Redesigning a minibinder against a HEPN AbiU2-like protein

The target is a HEPN AbiU2-like domain-containing protein from Sphingobium sp. ba1.

Target sequence: MLHSKPEKRVTMTLPEFETILHALGMNLVHAYVCLKTFKGLDEYYQKCYSTAVFMLCDICVRAPERMIDVLEELGGFDGTEIRLAWSPSLQNALIKKVTEEVQAIHERRNRLTHGDDFDL

Starting minibinder: MSKEERDDAKFKMKILLFLFYYRPDFNKPSIKEGFFRIVDVLEKANETKDKEEKKELQKEARELFSKLFQENKDEFLENRRETEEEERRERQ

Backbone model:
Amino acid sequence: MLHSKPEKRVTMTLPEFETILHALGMNLVHAYVCLKTFKGLDEYYQKCYSTAVFMLCDICVRAPERMIDVLEELGGFDGTEIRLAWSPSLQNALIKKVTEEVQAIHERRNRLTHGDDFDL
Amino acid sequence: MSKEERDDAKFKMKILLFLFYYRPDFNKPSIKEGFFRIVDVLEKANETKDKEEKKELQKEARELFSKLFQENKDEFLENRRETEEEERRERQ
């Protein structure tokens, strides 16, 4: 009933907010995901995971157009055949790929640290 | 990504979260003008190609933010406390 709090009115216009976001290198999608992700977390998480969040936002912005292009090229497919229930498995595949890339970076660094020797 | 680019991204994230948690009152001209001075400096830094000039502008933005925060510290900390209380209520 009193869920909204009128006394907490917004003191910034949407154009002002968009101007701020432009200076921050963000769009509304980035801002929303960043705020949602880091809500209630300390500064360590912001420091360590901001790039990961930007990468995921880039996927969210670019992947739909690419998916539409691919499905149109295949022909005979209808976007209504896509199921929301696929989301968990696709998330798992994405996380697996990210993990593999991070592991590869660590393995390369370990070789450089231990084997500064290039004839191995 | 260079160290300077990572540091800049972290500062920009800090500014975004500052808006959410500290809720600066833009009806107060000193707060609005101080905050948008930071925005203007960041925009100029984004447009600058010379690495040393860009670095100096980024440093200026951080100094301006520190000044804005210290000048309004009591108000901002109270706003943060109120924001954190509201989040706890919403989780229940």
């Amino acid at each position: 009933m009193l869920h909204s709090k009128p006394e907490k009115r917004v003191t910034m216009t949407l154009p002002e907010f968009e101007t701020i976001l432009h200076a921050l290198g963000m769009n509304l999608v980035h801002a929303y995901v960043c705020l949602k992700t880091f809500k209630g977390l300390d500064e360590y998480y912001q420091k360590c995971y901001s790039t990961a969040v930007f990468m995921l936002c880039d996927i969210c912005v670019r992947a739909p157009e690419r998916m539409i292009d691919v499905l149109e090229e295949l022909g005979g497919f209808d976007g209504t055949e896509i199921r929301l229930a696929w989301s968990p498995s696709l998330q798992n595949a994405l996380i697996k790929k990210v993990t593999e890339e991070v592991q590869a970076i660590h393995e390369r660094r370990n070789r450089l640290t231990h084997g500064d020797d290039f004839d191995l | 990504m260079s160290k300077e680019e990572r540091d800049d991204a972290k500062f920009k994230m800090k500014i975004l979260l500052f808006l959410f948690y500290y809720r600066p009152d833009f009806n107060k001209p000193s707060i609005k003008e101080g905050f948008f001075r930071i925005v203007d400096v960041l925009e100029k830094a984004n447009e600058t190609k010379d690495k040393e000039e860009k670095k100096e502008l980024q440093k200026e933005a951080r100094e301006l933010f520190s000044k804005l925060f210290q000048e309004n510290k009591d108000e901002f900390l109270e706003n943060r406390r109120e924001t954190e209380e509201e989040e706890r209520r919403e989780r229940q």

All structures and binding changes here are computed, not measured, and come from a model that evaluates predicted interfaces.

1. Lys10→Phe, in the binder's first helix, is predicted to strengthen binding. The lysine rests against the target's Lys47, while the phenylalanine also reaches its Glu43 and Gln46. A neutral ring probably covers these side chains better and avoids pairing positive charges. This mutant becomes the best design so far.

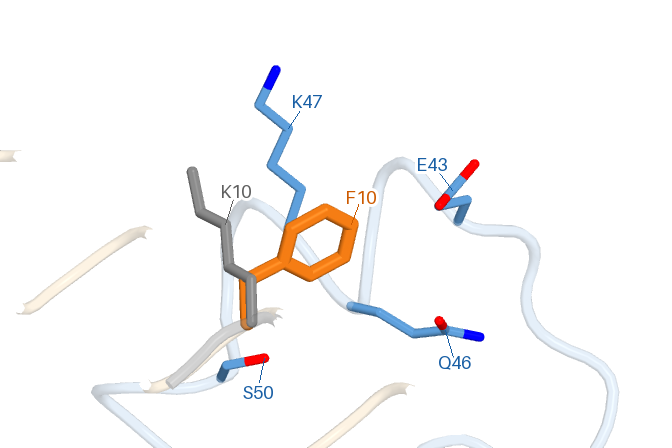
Lys10→Phe near target Glu43, Gln46, Lys47 and Ser50, with the old side chain gray, the new one orange and target residues blue. Dashes in these pictures mark polar contacts in a single prediction; the text counts only contacts that most of the models share.

2. Lys12→Ile/Asp25→Lys brings a large predicted loss. In the first helix, Ile12 keeps the contact with target Leu24 and adds Phe54, while loop residue 25 goes from grazing target Thr11 to grazing Val10. The binder shifts, and the backbone of its Pro24 and Phe26 stops hydrogen bonding to Thr11. Either substitution could be responsible.

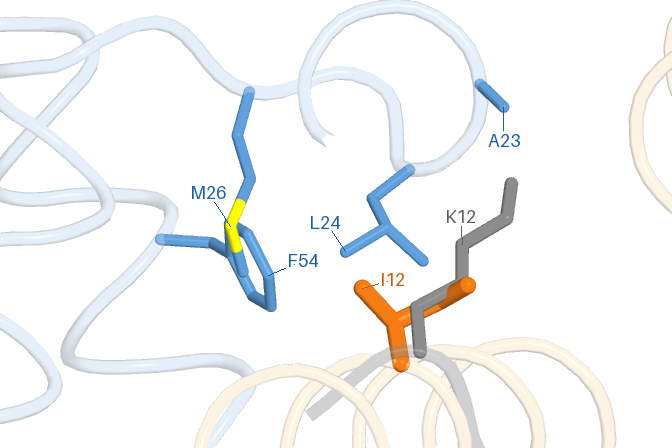
Lys12→Ile with target Ala23, Leu24, Met26 and Phe54.

3. Lys12→Glu/Glu43→Ile is disfavored by the calculation. Glu12 still lies against target Leu24. In the binder's second helix, Ile43 retains target Ala23 but gives up the glutamate's packing and hydrogen bond with His22. The binder's loop also loses some hold on Thr11 and Ile20, and the cost cannot be assigned to one substitution.

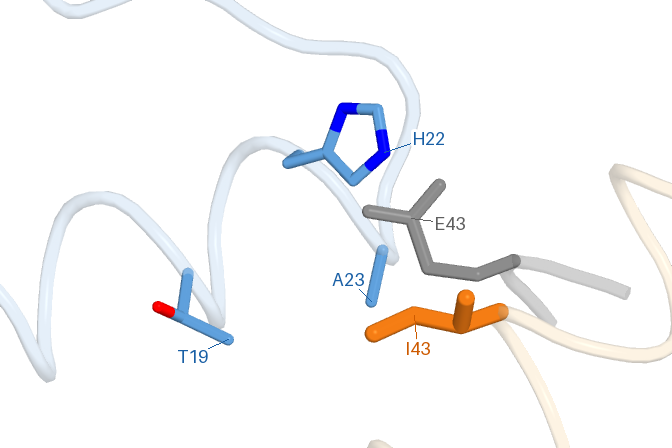
Binder Glu43→Ile beside target Thr19, His22 and Ala23.

4. Glu86→Lys/Glu87→Leu, in the third helix, leaves predicted binding about the same. Lys86 removes a negative charge near target Glu7 but finds no stable partner, and Leu87 leans on target Lys39 as the glutamate did. Neither substitution is kept.

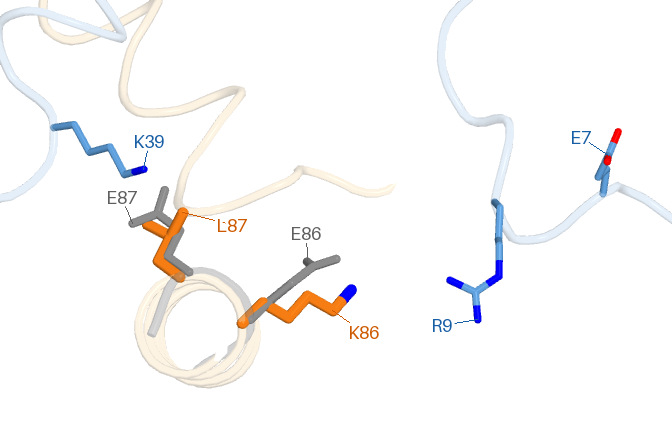
Glu86→Lys/Glu87→Leu with target Glu7, Arg9 and Lys39.

5. The calculation is indifferent to Lys12→Arg. Arginine preserves the packing on target Leu24 and adds hydrogen bonds to the backbone of Ala23 and Leu24. These may be worth little more than the bonds to water they replace, and Lys12 stays.

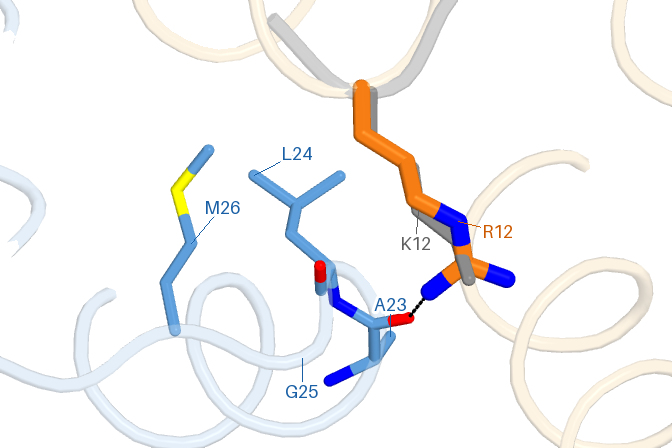
Lys12→Arg alongside target Ala23, Leu24, Gly25 and Met26.

6. Phe35→Leu/Glu90→Leu is inferior by the score. Phe35, in the second helix, packs against target Ile20, a contact the smaller leucine cannot sustain. Binder Phe26 also comes away from Ile20. Position 90 has no lasting target contact before or after, so the missing ring is the likelier cause, though it is not tested alone.

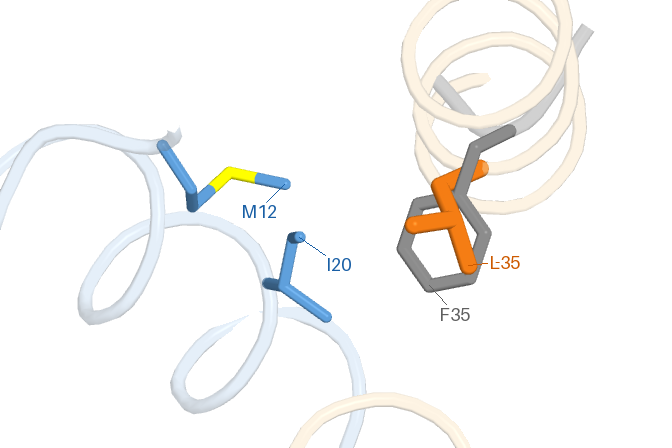
Phe35→Leu near target Met12 and Ile20.

7. Glu90→Arg makes no appreciable predicted difference. The glutamate near the end of the third helix has no regular partner, and the arginine sits close to the like charge of target Lys39. Tolerance of this reversal suggests a loosely engaged position. Glu90 remains.

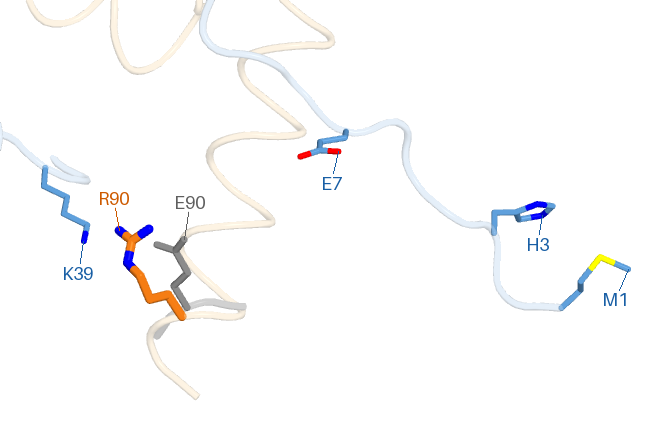
Glu90→Arg with target Met1, His3, Glu7 and Lys39.

8. Lys12→Ala/Met13→Leu is predicted to weaken binding greatly. In the best design so far, Lys12 covers target Leu24 and Met13 nestles among Cys34, Phe38, Ser50 and Phe54. The model cannot place the mutant reliably, so there are no new contacts to explain the result.

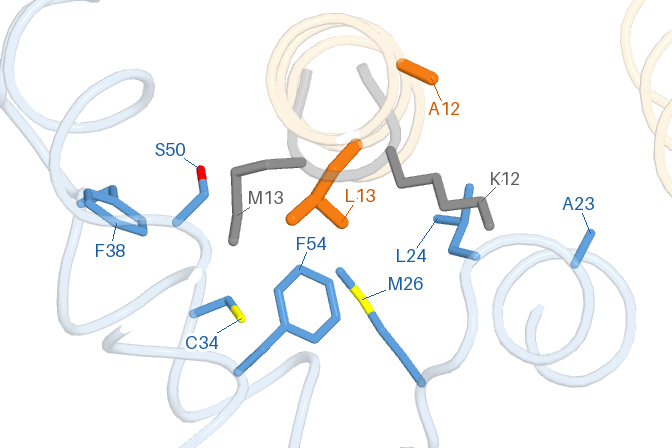
Lys12→Ala/Met13→Leu, laid onto the earlier design's pose, with target Ala23, Leu24, Met26, Cys34, Phe38, Ser50 and Phe54.

9. Lys12→Ala alone is neutral by the score and is not retained. Even alanine reaches target Leu24, so lysine's length and charge appear dispensable. The previous loss therefore points to Met13→Leu in that setting, or to the two substitutions acting together.

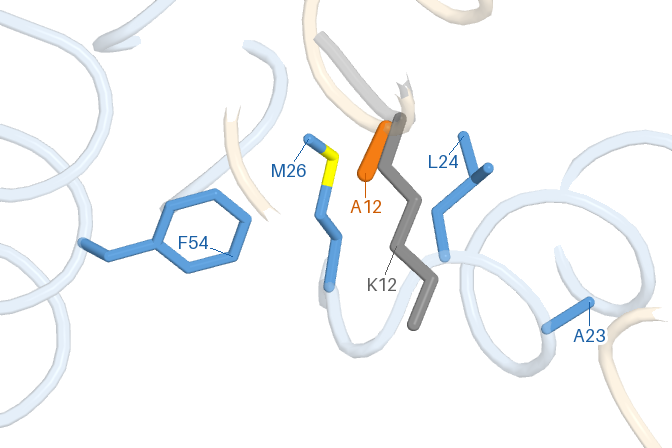
Lys12→Ala with target Ala23, Leu24, Met26 and Phe54.

10. With Glu86→Asp/Arg89→Ser, predicted binding holds level. Where Glu86 sat near the like charge of target Glu7, Asp86 forms a salt bridge with Arg9. Position 89 stays clear of the target, and binder Glu87 leaves Lys39. Rearranging these third-helix contacts offers no net benefit, and the pair is set aside.

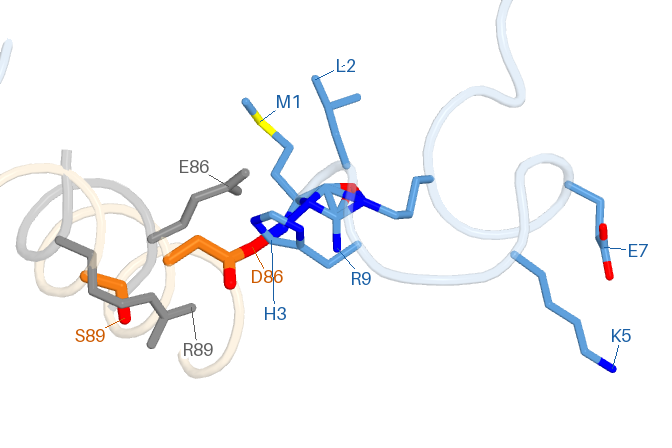
Glu86→Asp/Arg89→Ser near target Met1, Leu2, His3, Lys5, Glu7 and Arg9.

11. Arg23→Ile/Pro24→Met is strongly disfavored by the calculation. Both lie in the loop after the binder's first helix, where Arg23 only brushes target Arg9 and the Pro24 backbone hydrogen bonds to Thr11. No dependable binding arrangement emerges for the mutant. Proline's rigidity may help shape the loop, but losing the arginine could matter too.

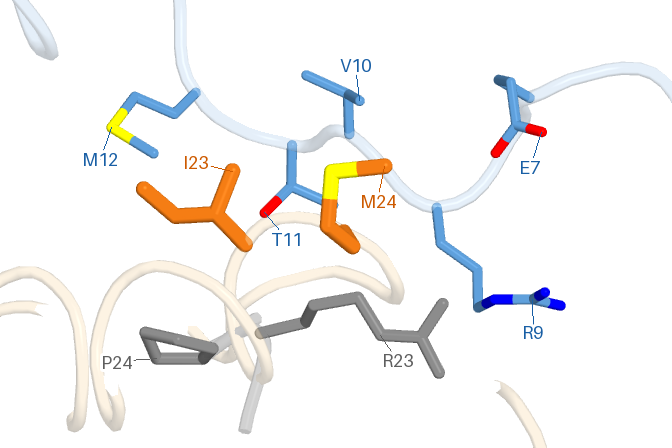
Arg23→Ile/Pro24→Met, superimposed on the earlier design's pose, with target Glu7, Arg9, Val10, Thr11 and Met12.

12. Met1→Leu/Tyr21→Arg yields neither a predicted gain nor a loss. At the binder's N-terminus, leucine gives up methionine's contact with target Thr51. In the first helix, Tyr21 skims target Lys39 and Gly40, whereas arginine hydrogen bonds to the backbone of Phe38 and Leu41. The effects may cancel or both be small, and neither substitution is adopted.

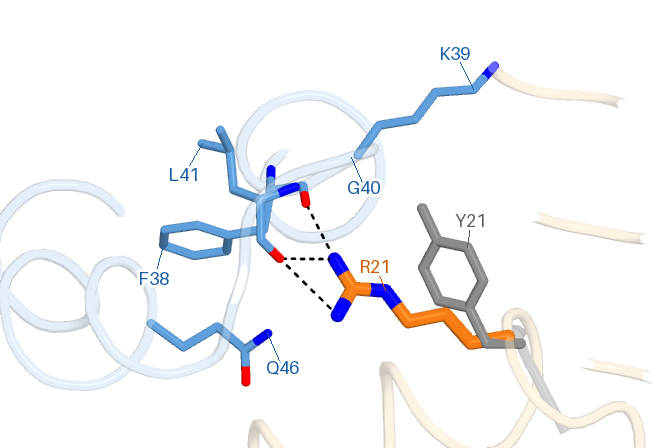
Tyr21→Arg with target Phe38, Lys39, Gly40, Leu41 and Gln46.

13. Ala9→Ile/Met13→Leu is superior by the score. Ala9 touches target Phe54, and the larger isoleucine covers Ser50 as well. One helical turn along, Leu13 keeps methionine's contacts with Cys34, Phe38 and Ser50, but trades Phe54 for Gln46. Since Met13→Leu also appears in the poorly ranked mutant 8, its effect seems to depend on its neighbors, with Ile9 perhaps filling space that leucine leaves open. Neither is tested alone, and both join Phe10 in the best design so far.

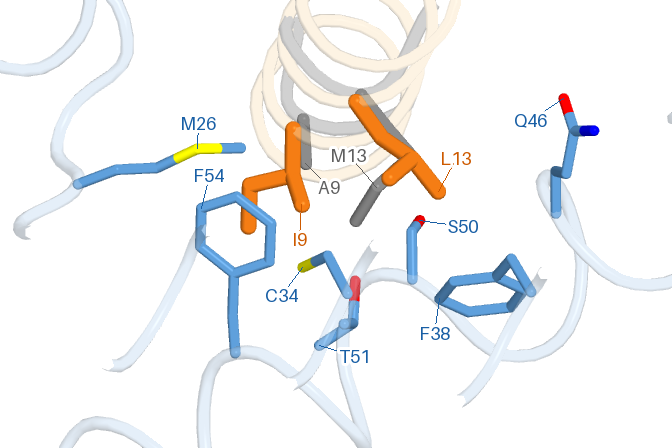
Ala9→Ile/Met13→Leu among target Met26, Cys34, Phe38, Gln46, Ser50, Thr51 and Phe54.

14. Lys14→Gln has little effect on predicted binding. This first-helix lysine forms a salt bridge with the target's Glu43, while glutamine makes only glancing contact with that residue and Gln46. The bridge apparently contributes little, but the substitution offers no advantage and Lys14 stays.

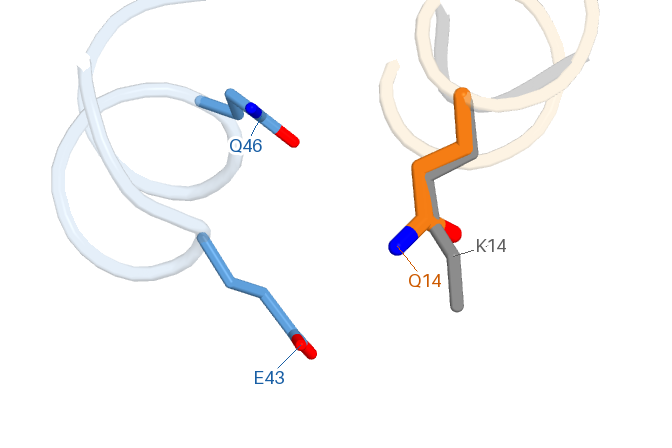
Lys14→Gln beside target Glu43 and Gln46.

15. Thr83→Glu comes out even in the calculation. Neither side chain engages the target consistently from this third-helix site, which probably explains the result. Elsewhere, binder Tyr21 gains a hydrogen bond to the target's Phe38 backbone, and Glu87 slips off Lys39. Thr83 is retained.

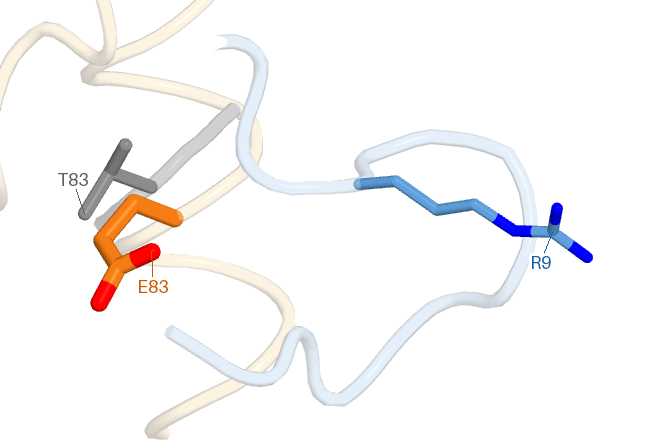
Thr83→Glu with target Arg9.

16. Glu43→Val in the binder is essentially tied by the score and is not carried forward. Like isoleucine in mutant 3, valine keeps target Ala23 and loses the packing and hydrogen bond with His22. Losing His22 is thus unlikely to explain that earlier setback by itself. Lys12→Glu, isoleucine's extra bulk and the different background all remain possible causes.

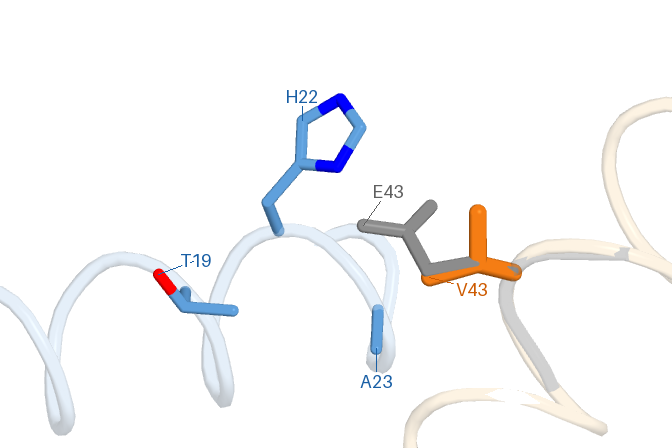
Binder Glu43→Val near target Thr19, His22 and Ala23.

17. For Phe35→Tyr, the prediction is unchanged, so Phe35 stays. Tyrosine maintains the packing on target Ile20 that leucine lost, consistent with a preference for an aromatic ring. The binder's loop sheds its backbone hydrogen bonds to Thr11 while Glu90 gains a salt bridge to target Lys39, suggesting that those loop bonds are not indispensable.

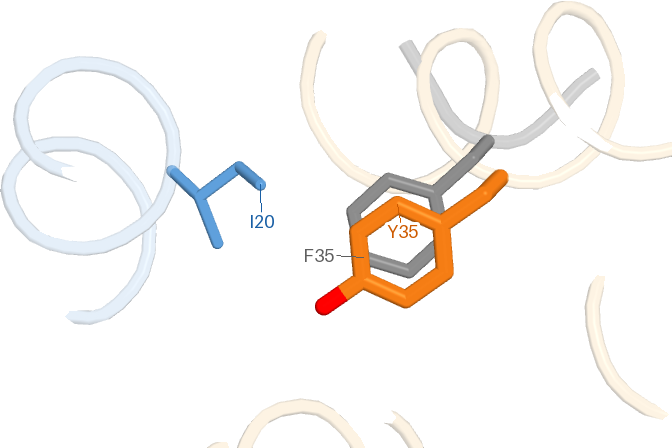
Phe35→Tyr next to target Ile20.

The best design overall is mutant 13, carrying Ala9→Ile/Lys10→Phe/Met13→Leu. It shows a large predicted gain over the start, and its interface is modelled with confidence.

Final sequence: MSKEERDDIFFKLKILLFLFYYRPDFNKPSIKEGFFRIVDVLEKANETKDKEEKKELQKEARELFSKLFQENKDEFLENRRETEEEERRERQ

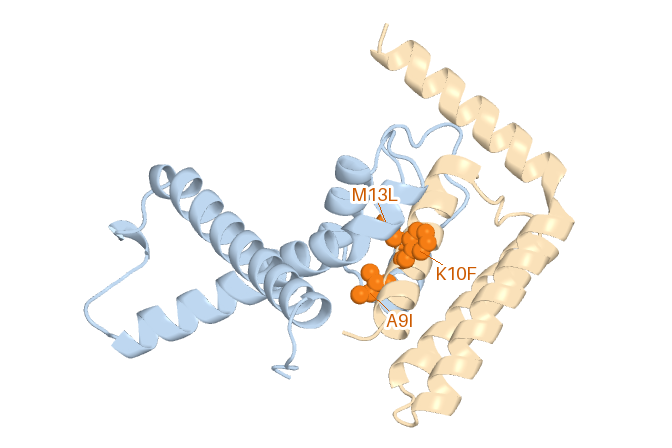
The final complex, with the target pale blue, the binder pale orange and side chains that differ from the start as orange spheres.

Against this target, the predictions favor close hydrophobic packing from the binder's first helix. That means an aromatic ring at position 10 over target Glu43, Gln46 and Lys47, and branched nonpolar side chains at 9 and 13, chosen together, covering Cys34, Phe38, Ser50 and Phe54. Binder Ile15, Leu16, Leu17, Leu19 and Phe20, never varied here, extend this surface over target Phe17, Ile20, Leu24, Met26 and Leu35. Target Ile20 also draws in binder Phe26, Phe36, Val39 and position 35, where an aromatic ring appears preferred.

Polar contacts seem more negotiable. Binder position 12 accepts lysine, arginine or alanine, 14 and 43 can each lose their polar partner, and the third-helix substitutions bring no predicted gain. The calculations caution against shrinking Phe35, introducing Leu13 alongside alanines at 9 and 12, and altering the loop at binder positions 23 to 25, although each warning rests on paired substitutions.